# Mutating a nanobody against a Cordycipitaceae fatty-acid binding protein domain

The target is a cytosolic fatty-acid binding proteins domain-containing protein from Cordycipitaceae.

Target sequence: MSGVGGDPASPNTQASNKRFSSNHFGNIPNAISKKMQDVIIGKYRLSKTENFDAFLAEIGLGYIKRKLAQSTSPEITISRDGDRWTMVTSSALSTSQVSFVLGEDFAEDRQDGVSVTSRVTADENRSNTWTQTQKPGDGKDVTIVREFGDKELKVTSTVNGVTAHRVYVRV

Starting nanobody, numbered sequentially rather than by an antibody scheme: EVQLVESGGGLVQPGGSLRLSCAASGGLSSRDYLGWFRQAPGKEREFVAAISWFNGMTAYADSVKGRFTISADNSKNTAYLQMNSLKPEDTAVYYCAKIFNLEVKDWGQGTLVTVSS

This is the structural model for those sequences.
């Protein structure tokens, strides 16, 4: 955008650049990104959960593994370095980390041992909302919607029509 | 595979205390967790407590929080469950478990705890 066109002149670019853009705010995308970053970066602790056992069963976790997964309260720590986001989820029984650039596929190893292709995108209408898809290749795609607020992170996870809700509070 | 041997079970009055031990023979790695589960007659086996062998973080079931404490002595390859303020509903066979990646890899044979007056 503001960085289009490496060569001269014009903002650009691609060839049809004249219109790229009436941008209402010039370099405001960077300011919006900093504001969005301030809402997202931080540490969050699980406060509420609903229907998570049914979600895990639909994913395919057996009874003991579901009890273990639900026996502790995870914390999520979100950080950013340049365009790369890192999300660390930890509890007494497990720690996992994913690292990604918004809009780009990445490989993710889930705690159930399944490797998936994941992608995280920001909602065009609500930049404080991320949607993650996990595609394991067997048709059991998972969608995870994360809504970041000043004090809470609301997470909605769905697989095959089974939906769980989890709310984390910022700590 | 690790062999887990529990000890310390017994009969105790309500309000009393008991300490369970779980000795592991064989290697525990920094990625392993030791935990305790319990099973009362006619019920499913339920989680009680776990400790990370790596960093010592602990987790407890809500029904035992504040009353039970899990700890580890890495030099003896042993985990301990200190059970205070025991109630009749804590009566169960207590199983030690080695946990990796949210899966129980090894179970002990169990030790019976009976809480009754």
């Amino acid at each position: 955008m503001s960085g289009v066109g490496g060569d001269p002149a014009s903002p650009n670019t691609q060839a049809s650049n004249k219109r790229f853009s009436s941008n209402h705010f010039g370099n405001i995308p960077n300011a919006i990104s900093k504001k969005m970053q301030d809402v997202i970066i931080g540490k969050y602790r699980l406060s509420k959960t609903e229907n998570f056992d049914a979600f895990l069963a639909e994913i395919g976790l057996g009874y003991i593994k579901r009890k273990l997964a639900q026996s502790t309260s995870p914390e999520i720590t979100i950080s950013r370095d340049g365009d790369r986001w890192t999300m660390v989820t930890s509890s007494a029984l497990s720690t996992s980390q994913v690292s990604f650039v918004l809009g780009e596929d990445f490989a993710e190893d889930r705690q159930d041992g399944v490797s998936v292709t994941s992608r995280v995108t920001a909602d065009e209408n609500r930049s404080n909302t991320w949607t993650q898809t996990q595609k394991p290749g067997d048709g059991k795609d998972v969608t995870i919607v994360r809504e970041f607020g000043d004090k809470e992170l609301k997470v909605t996870s769905t697989v095959n029509g089974v939906t769980a809700h989890r709310v984390y509070v910022r700590v | 595979e690790v062999q887990l041997v529990e000890s310390g079970g017994g009969l105790v009055q309500p309000g009393g205390s008991l300490r369970l031990s779980c000795a592991a023979s064989g290697g525990l790695s920094s990625r392993d967790y030791l935990g305790w589960f319990r099973q009362a007659p006619g019920k499913e086996r339920e989680f009680v407590a776990a400790i990370s062998w790596f960093n010592g973080m602990t987790a407890y079931a809500d029904s035992v929080k504040g009353r039970f404490t899990i700890s580890a002595d890495n030099s003896k390859n042993t985990a301990y469950l200190q059970m205070n303020s025991l109630k009749p509903e804590d009566t169960a066979v207590y199983y030690c478990a080695k946990i990796f990646n949210l899966e129980v890899k090894d179970w002990g044979q169990g030790t019976l705890v009976t809480v009754s007056s």

Every structure and every effect on binding here is a computed prediction, not a measurement.

## L102F

The binder's L102, in CDR3, rests against the target's helix at K65, L68 and A69 and its loops at L93 and Q111. What happens if it becomes phenylalanine?

Affinity is expected to stay about the same, so the starting design stays. The ring keeps most of those partners, trading K65 for S94, and seems to do much the same hydrophobic job.

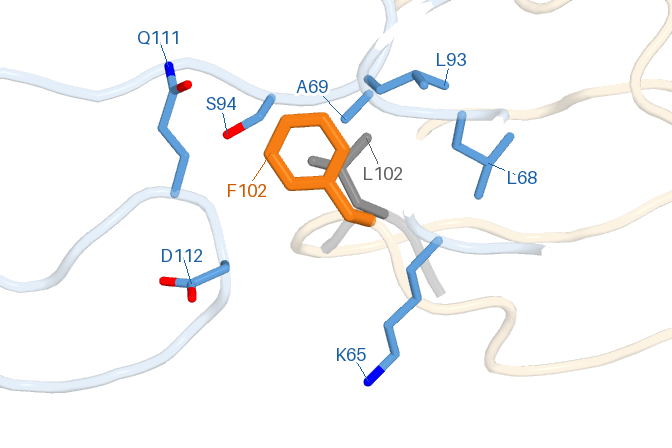
L102F near target K65, L68, A69, L93 and Q111, with the old side chain gray, the new one orange and target residues blue. Dashes in these pictures mark polar contacts in a single prediction; only those that persist from model to model count as bonds in the text.

## L102T

How does a small, polar threonine fare in the same spot, where leucine meets target L68 and L93?

L102T is expected to reduce affinity and is dropped. The mutant cannot be placed reliably on the target, perhaps because threonine offers too little nonpolar surface.

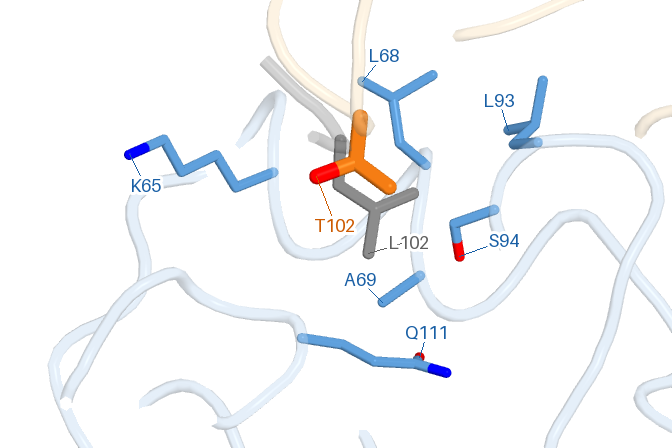
L102T beside target L68, A69 and L93.

## M57Y and L102F

In CDR2, the binder's M57 only grazes target S91 and A92. What if it becomes tyrosine while L102, against the helix, becomes phenylalanine?

The pair is expected to reduce affinity, and its binding position is uncertain. Since L102F alone is neutral, M57Y is the likely cause in this setting, though there are no dependable contacts to say why.

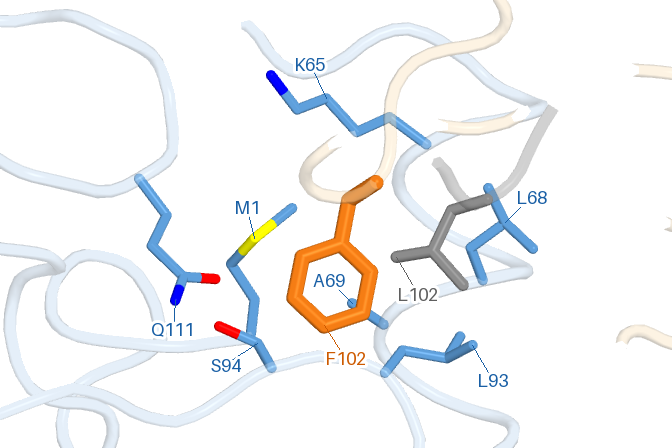
The double mutant's L102F, with target K65, L68, L93 and Q111.

## L102N

Asparagine is close to leucine in size but ends in an amide. What does it do in place of L102, among target L68, A69 and L93?

This mutation is expected to reduce affinity, and no clear binding arrangement emerges. Size alone apparently cannot stand in for a hydrophobic surface.

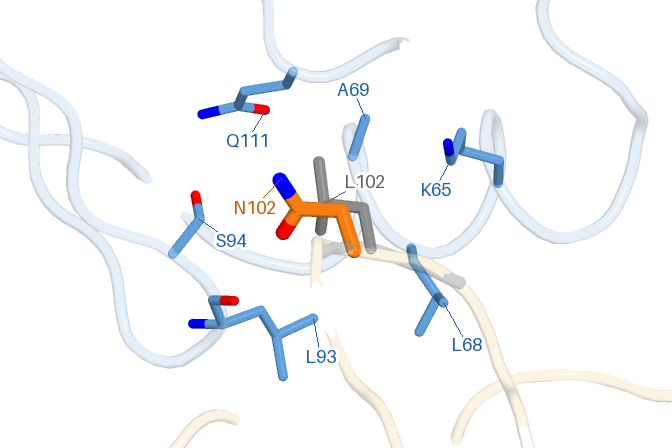
L102N laid onto the earlier design's pose, near target L68, A69 and L93.

## L102H

And if L102 gives up its place between the target's helix and loops to histidine, a polar ring?

Reduced affinity is expected, again without a trustworthy pose, so the starting design remains the best design so far. Taken together, the mutants suggest that position 102 needs a sizeable nonpolar side chain.

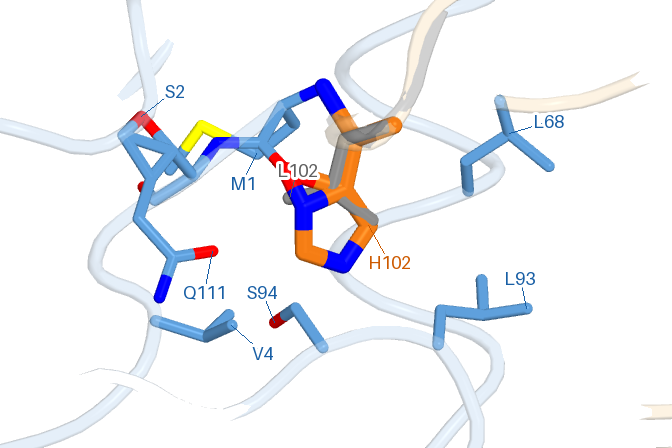
L102H with target M1, V4, L68, L93 and Q111.

## Y33G and L102F

The binder's Y33, in CDR1, lies against target A92 and L93 and hydrogen-bonds to the backbone of S94. What comes of removing its side chain while putting phenylalanine at 102, beside the helix?

Together they are expected to enhance affinity, and both are carried forward. G33 makes no lasting contact, but the binder shifts and F102 forms a backbone hydrogen bond with target L93. Binder S52 now meets target A92, and binder M57 reaches target E75 and S90, although some helix packing is lost.

As L102F alone changes little, Y33G seems to make the difference, by itself or with F102. Losing the bulky ring may let the binder settle closer.

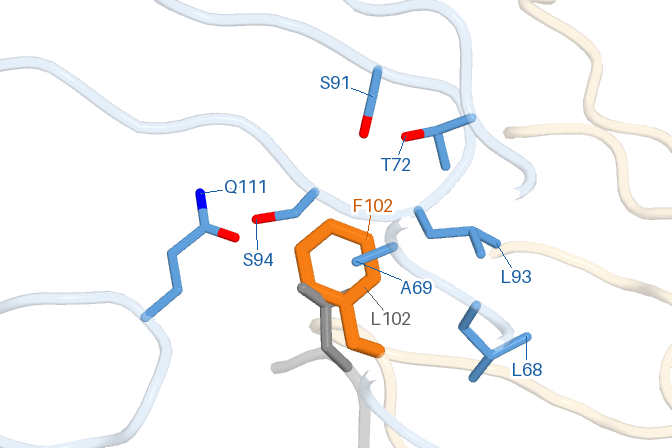
L102F in the Y33G double mutant, with target L68, A69, L93, S94 and Q111.

## N55G

In the best design so far, N55 of CDR2 hydrogen-bonds to the backbone of target S91. What does glycine do here?

Little change in affinity is expected, and N55 stays. Glycine has no stable contact, and binder M57 lets go of target E75, so the hydrogen bond probably contributes little.

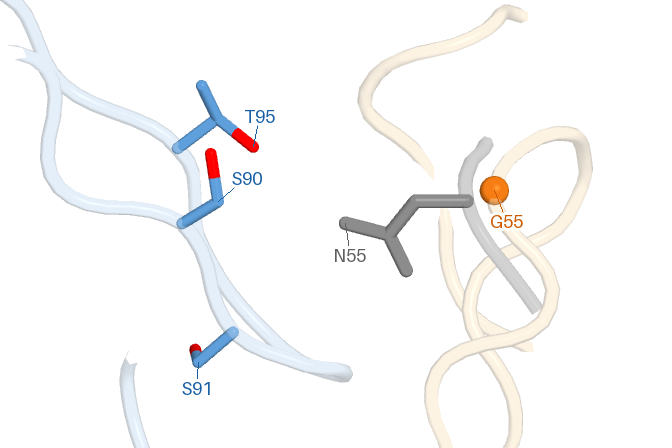
N55G next to target S90, S91 and T95.

## N101G

N101 in CDR3 pairs its backbone with target L93 and hydrogen-bonds to S94. How does the design respond to glycine at this position?

N101G is expected to enhance affinity greatly, and it joins the best design so far. G101 bonds to S94 through its backbone, and new backbone-to-backbone hydrogen bonds link binder R31, G33 and S52 to target T95, L93 and A92, respectively. Some packing disappears, including binder A59 against target S71. Glycine's small size and flexibility probably let the CDRs line up along the target's backbone.

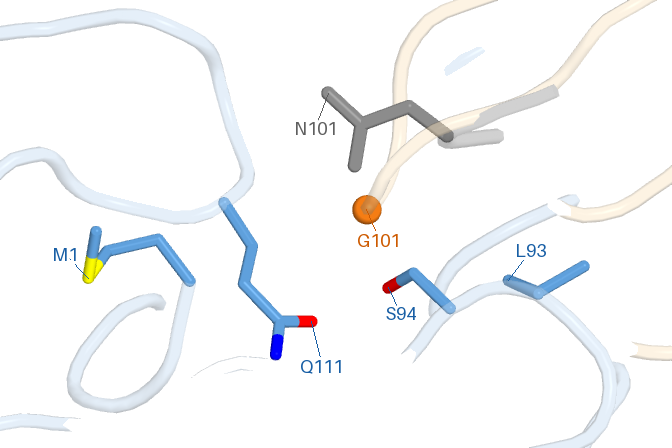
N101G beside target L93, S94 and Q111.

## M57Y

The binder's M57 now lies across target strand residues E75, S90 and S91. What does tyrosine bring in this setting?

It is expected to leave affinity roughly unchanged and is not kept. Y57 hydrogen-bonds to E75 and touches S90, S91 and A92, while binder N55 loses its bond to S91. The gains and losses may cancel.

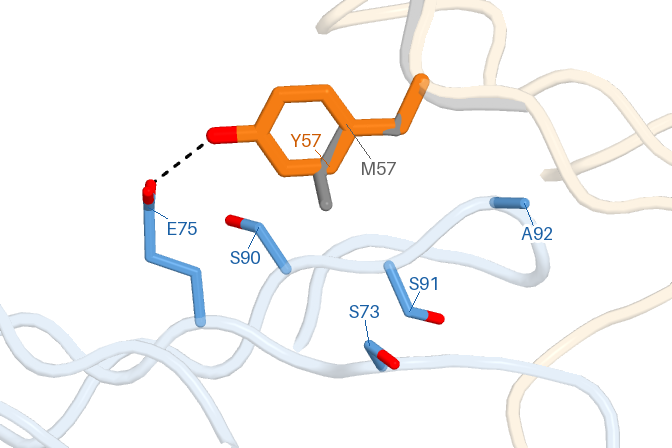
M57Y with target E75, S90, S91 and A92.

## G33I and F100L

The binder's G33 pairs with the backbone of target L93, and F100 in CDR3 leans on target S94. What if they become isoleucine and leucine?

These mutations are expected to reduce affinity sharply. I33 touches L93, L100 has no consistent partner, and the backbone bonds from binder positions 31, 33 and 52 vanish. Bulk at 33 could hold the chains apart, but its effect cannot be separated from that of F100L.

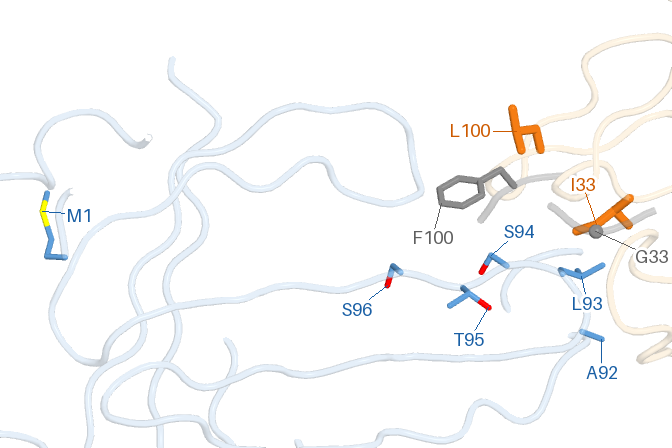
G33I and F100L around target A92, L93, S94 and T95.

## S52F

S52 in CDR2 sits against target A92 and shares a backbone hydrogen bond with it. How does phenylalanine compare?

A large reduction in affinity is expected. The ring contacts A92 and L93, but the binder moves and loses the backbone bonds at 31, 33 and 52. There seems to be no room for it in the close-fitting pose.

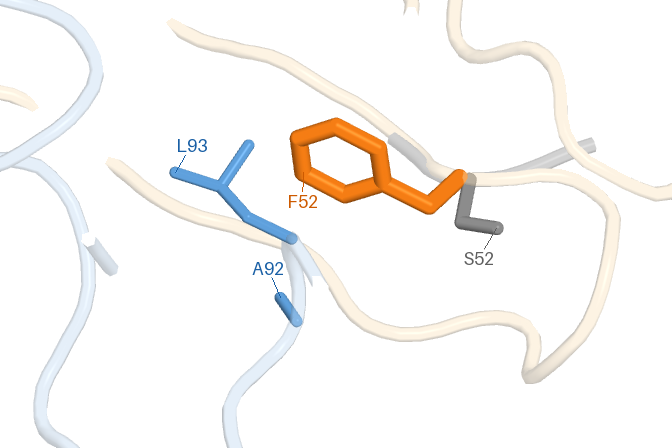
S52F near target A92 and L93, with the old binder laid onto the new pose.

## A59V

The binder's A59, also in CDR2, touches target T72. What follows from the modest step up to valine?

This is expected to reduce affinity substantially. Valine adds target S71, A92 and L93 as partners, yet binder R31 and G33 lose their backbone bonds and F37 leaves target L68. The added bulk probably acts as a wedge, which the extra packing does not make up for.

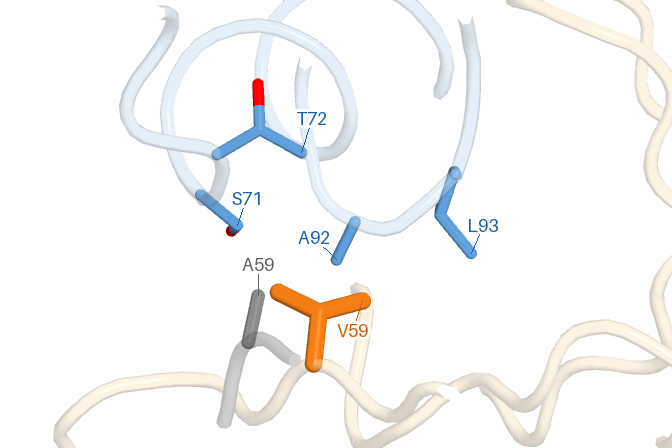
A59V among target S71, T72, A92 and L93.

## G33M and N55S

Binder G33 bonds to the backbone of target L93, while N55 hydrogen-bonds to target S91 and T95. What happens with methionine at 33 and serine at 55?

The combination is expected to reduce affinity by a wide margin. M33 lies against A92 and L93, S55 loses hold of the target, and the backbone bonds at 31, 33 and 52 are gone. A new salt bridge from binder E103 to target K65 does not compensate. Crowding at 33 would fit the G33I mutant too, though neither tests that position alone.

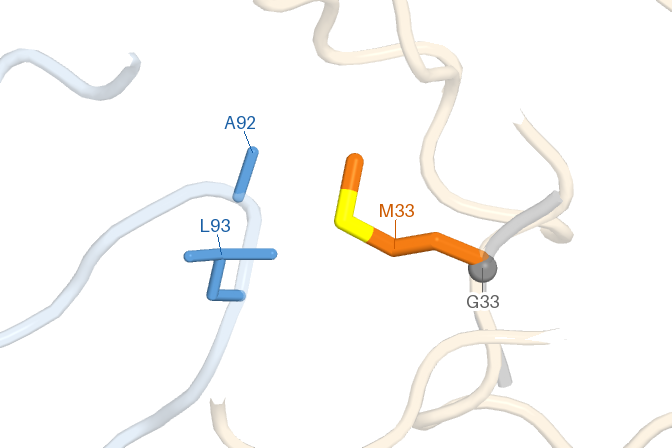
G33M near target A92 and L93, with the old binder laid onto the new pose.

## N55Q

Glutamine carries the same amide as N55 on a longer arm. What does it do at this contact with target S91 and T95?

N55Q is expected to enhance affinity and is carried forward. Q55 gives up those hydrogen bonds and only brushes T95, while binder F102 picks up target M1. The contacts do not clearly explain the gain.

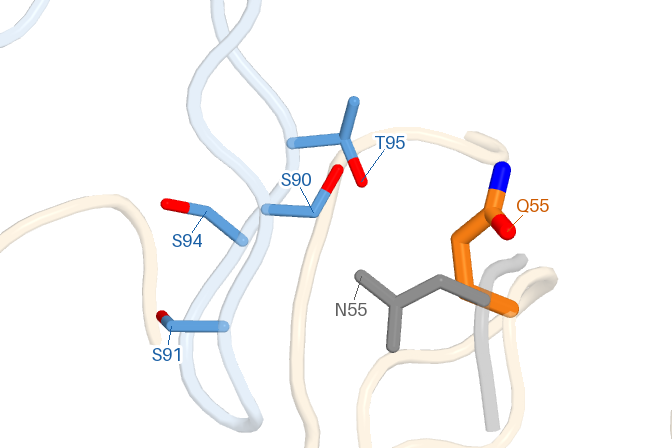
N55Q beside target S90, S91, S94 and T95.

## T58I

T58 in CDR2 makes only glancing contact with target A92. Does a hydrophobic isoleucine change anything?

No real change in affinity is expected, so threonine stays. Isoleucine also just skims A92, suggesting that this side chain matters little to the interface.

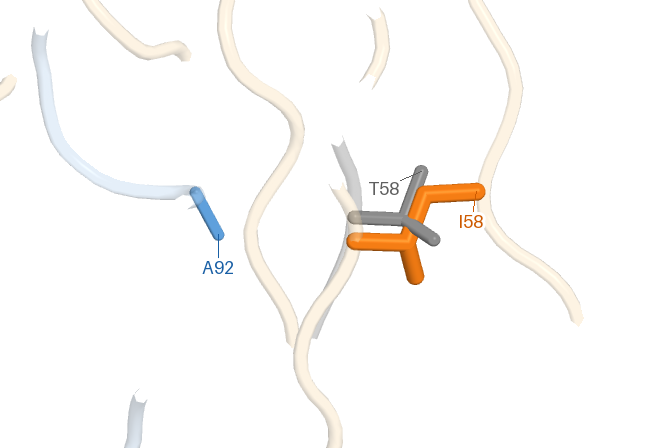
T58I next to target A92.

## G101D

The binder's G101 hydrogen-bonds to target S94 through its backbone. What is the effect of a charged aspartate here?

G101D is expected to reduce affinity strongly and is discarded. D101 bonds to target L93 and S94 just as asparagine does, and binder R31 and G33 lose their backbone pairing. Both side chains seem to favor a local arrangement at the expense of CDR1's fit.

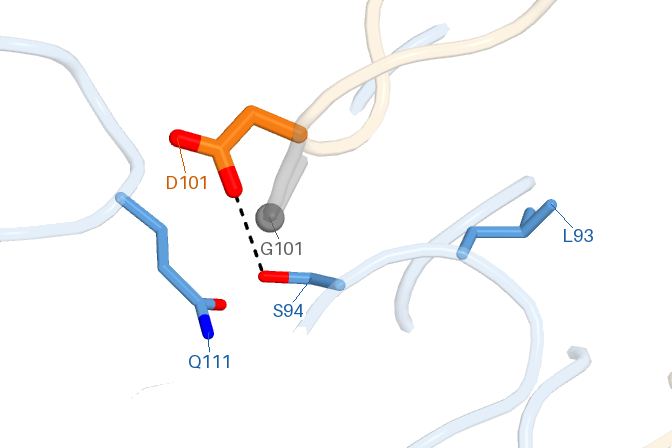
G101D with target L93, S94 and Q111.

## Y33G, N55Q, N101G and L102F together

The best design overall carries these four mutations, which together are expected to enhance affinity greatly over the start. Its interface is predicted with confidence.

Final sequence: EVQLVESGGGLVQPGGSLRLSCAASGGLSSRDGLGWFRQAPGKEREFVAAISWFQGMTAYADSVKGRFTISADNSKNTAYLQMNSLKPEDTAVYYCAKIFGFEVKDWGQGTLVTVSS

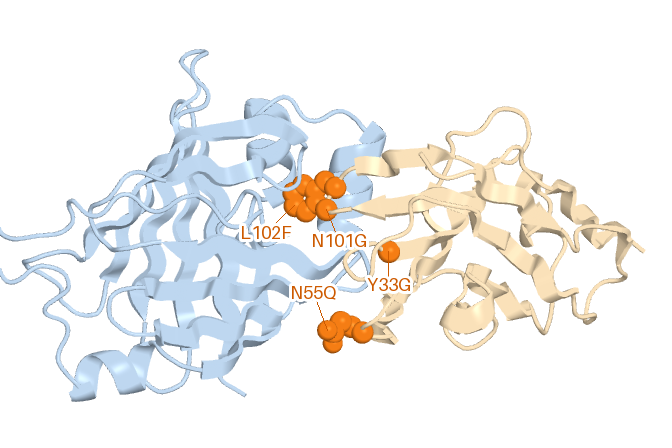
The final complex, with the target pale blue, the binder pale orange and the side chains that differ from the start as orange spheres.

## What this target wants

The predictions favor a binder whose backbone lies close along target residues A92 to T95, with hydrogen bonds from binder R31, G33, S52 and G101. That fit goes with small residues: glycine at 33 and 101, serine at 52 and alanine at 59.

They also favor a sizeable hydrophobic residue at 102, between the target's helix and its loop at Q111. In the final model, binder F37, F47 and I99 cover target L68, though none of them is tested by mutation. Glutamine is preferred at 55 for unclear reasons, and with the close fit established, 57 tolerates tyrosine and 58 isoleucine.

The predictions argue against polar residues at 102, asparagine or aspartate at 101, and added bulk at 52, 59 and probably 33. Wherever new side-chain contacts come at the cost of CDR1's backbone pairing, predicted affinity falls steeply.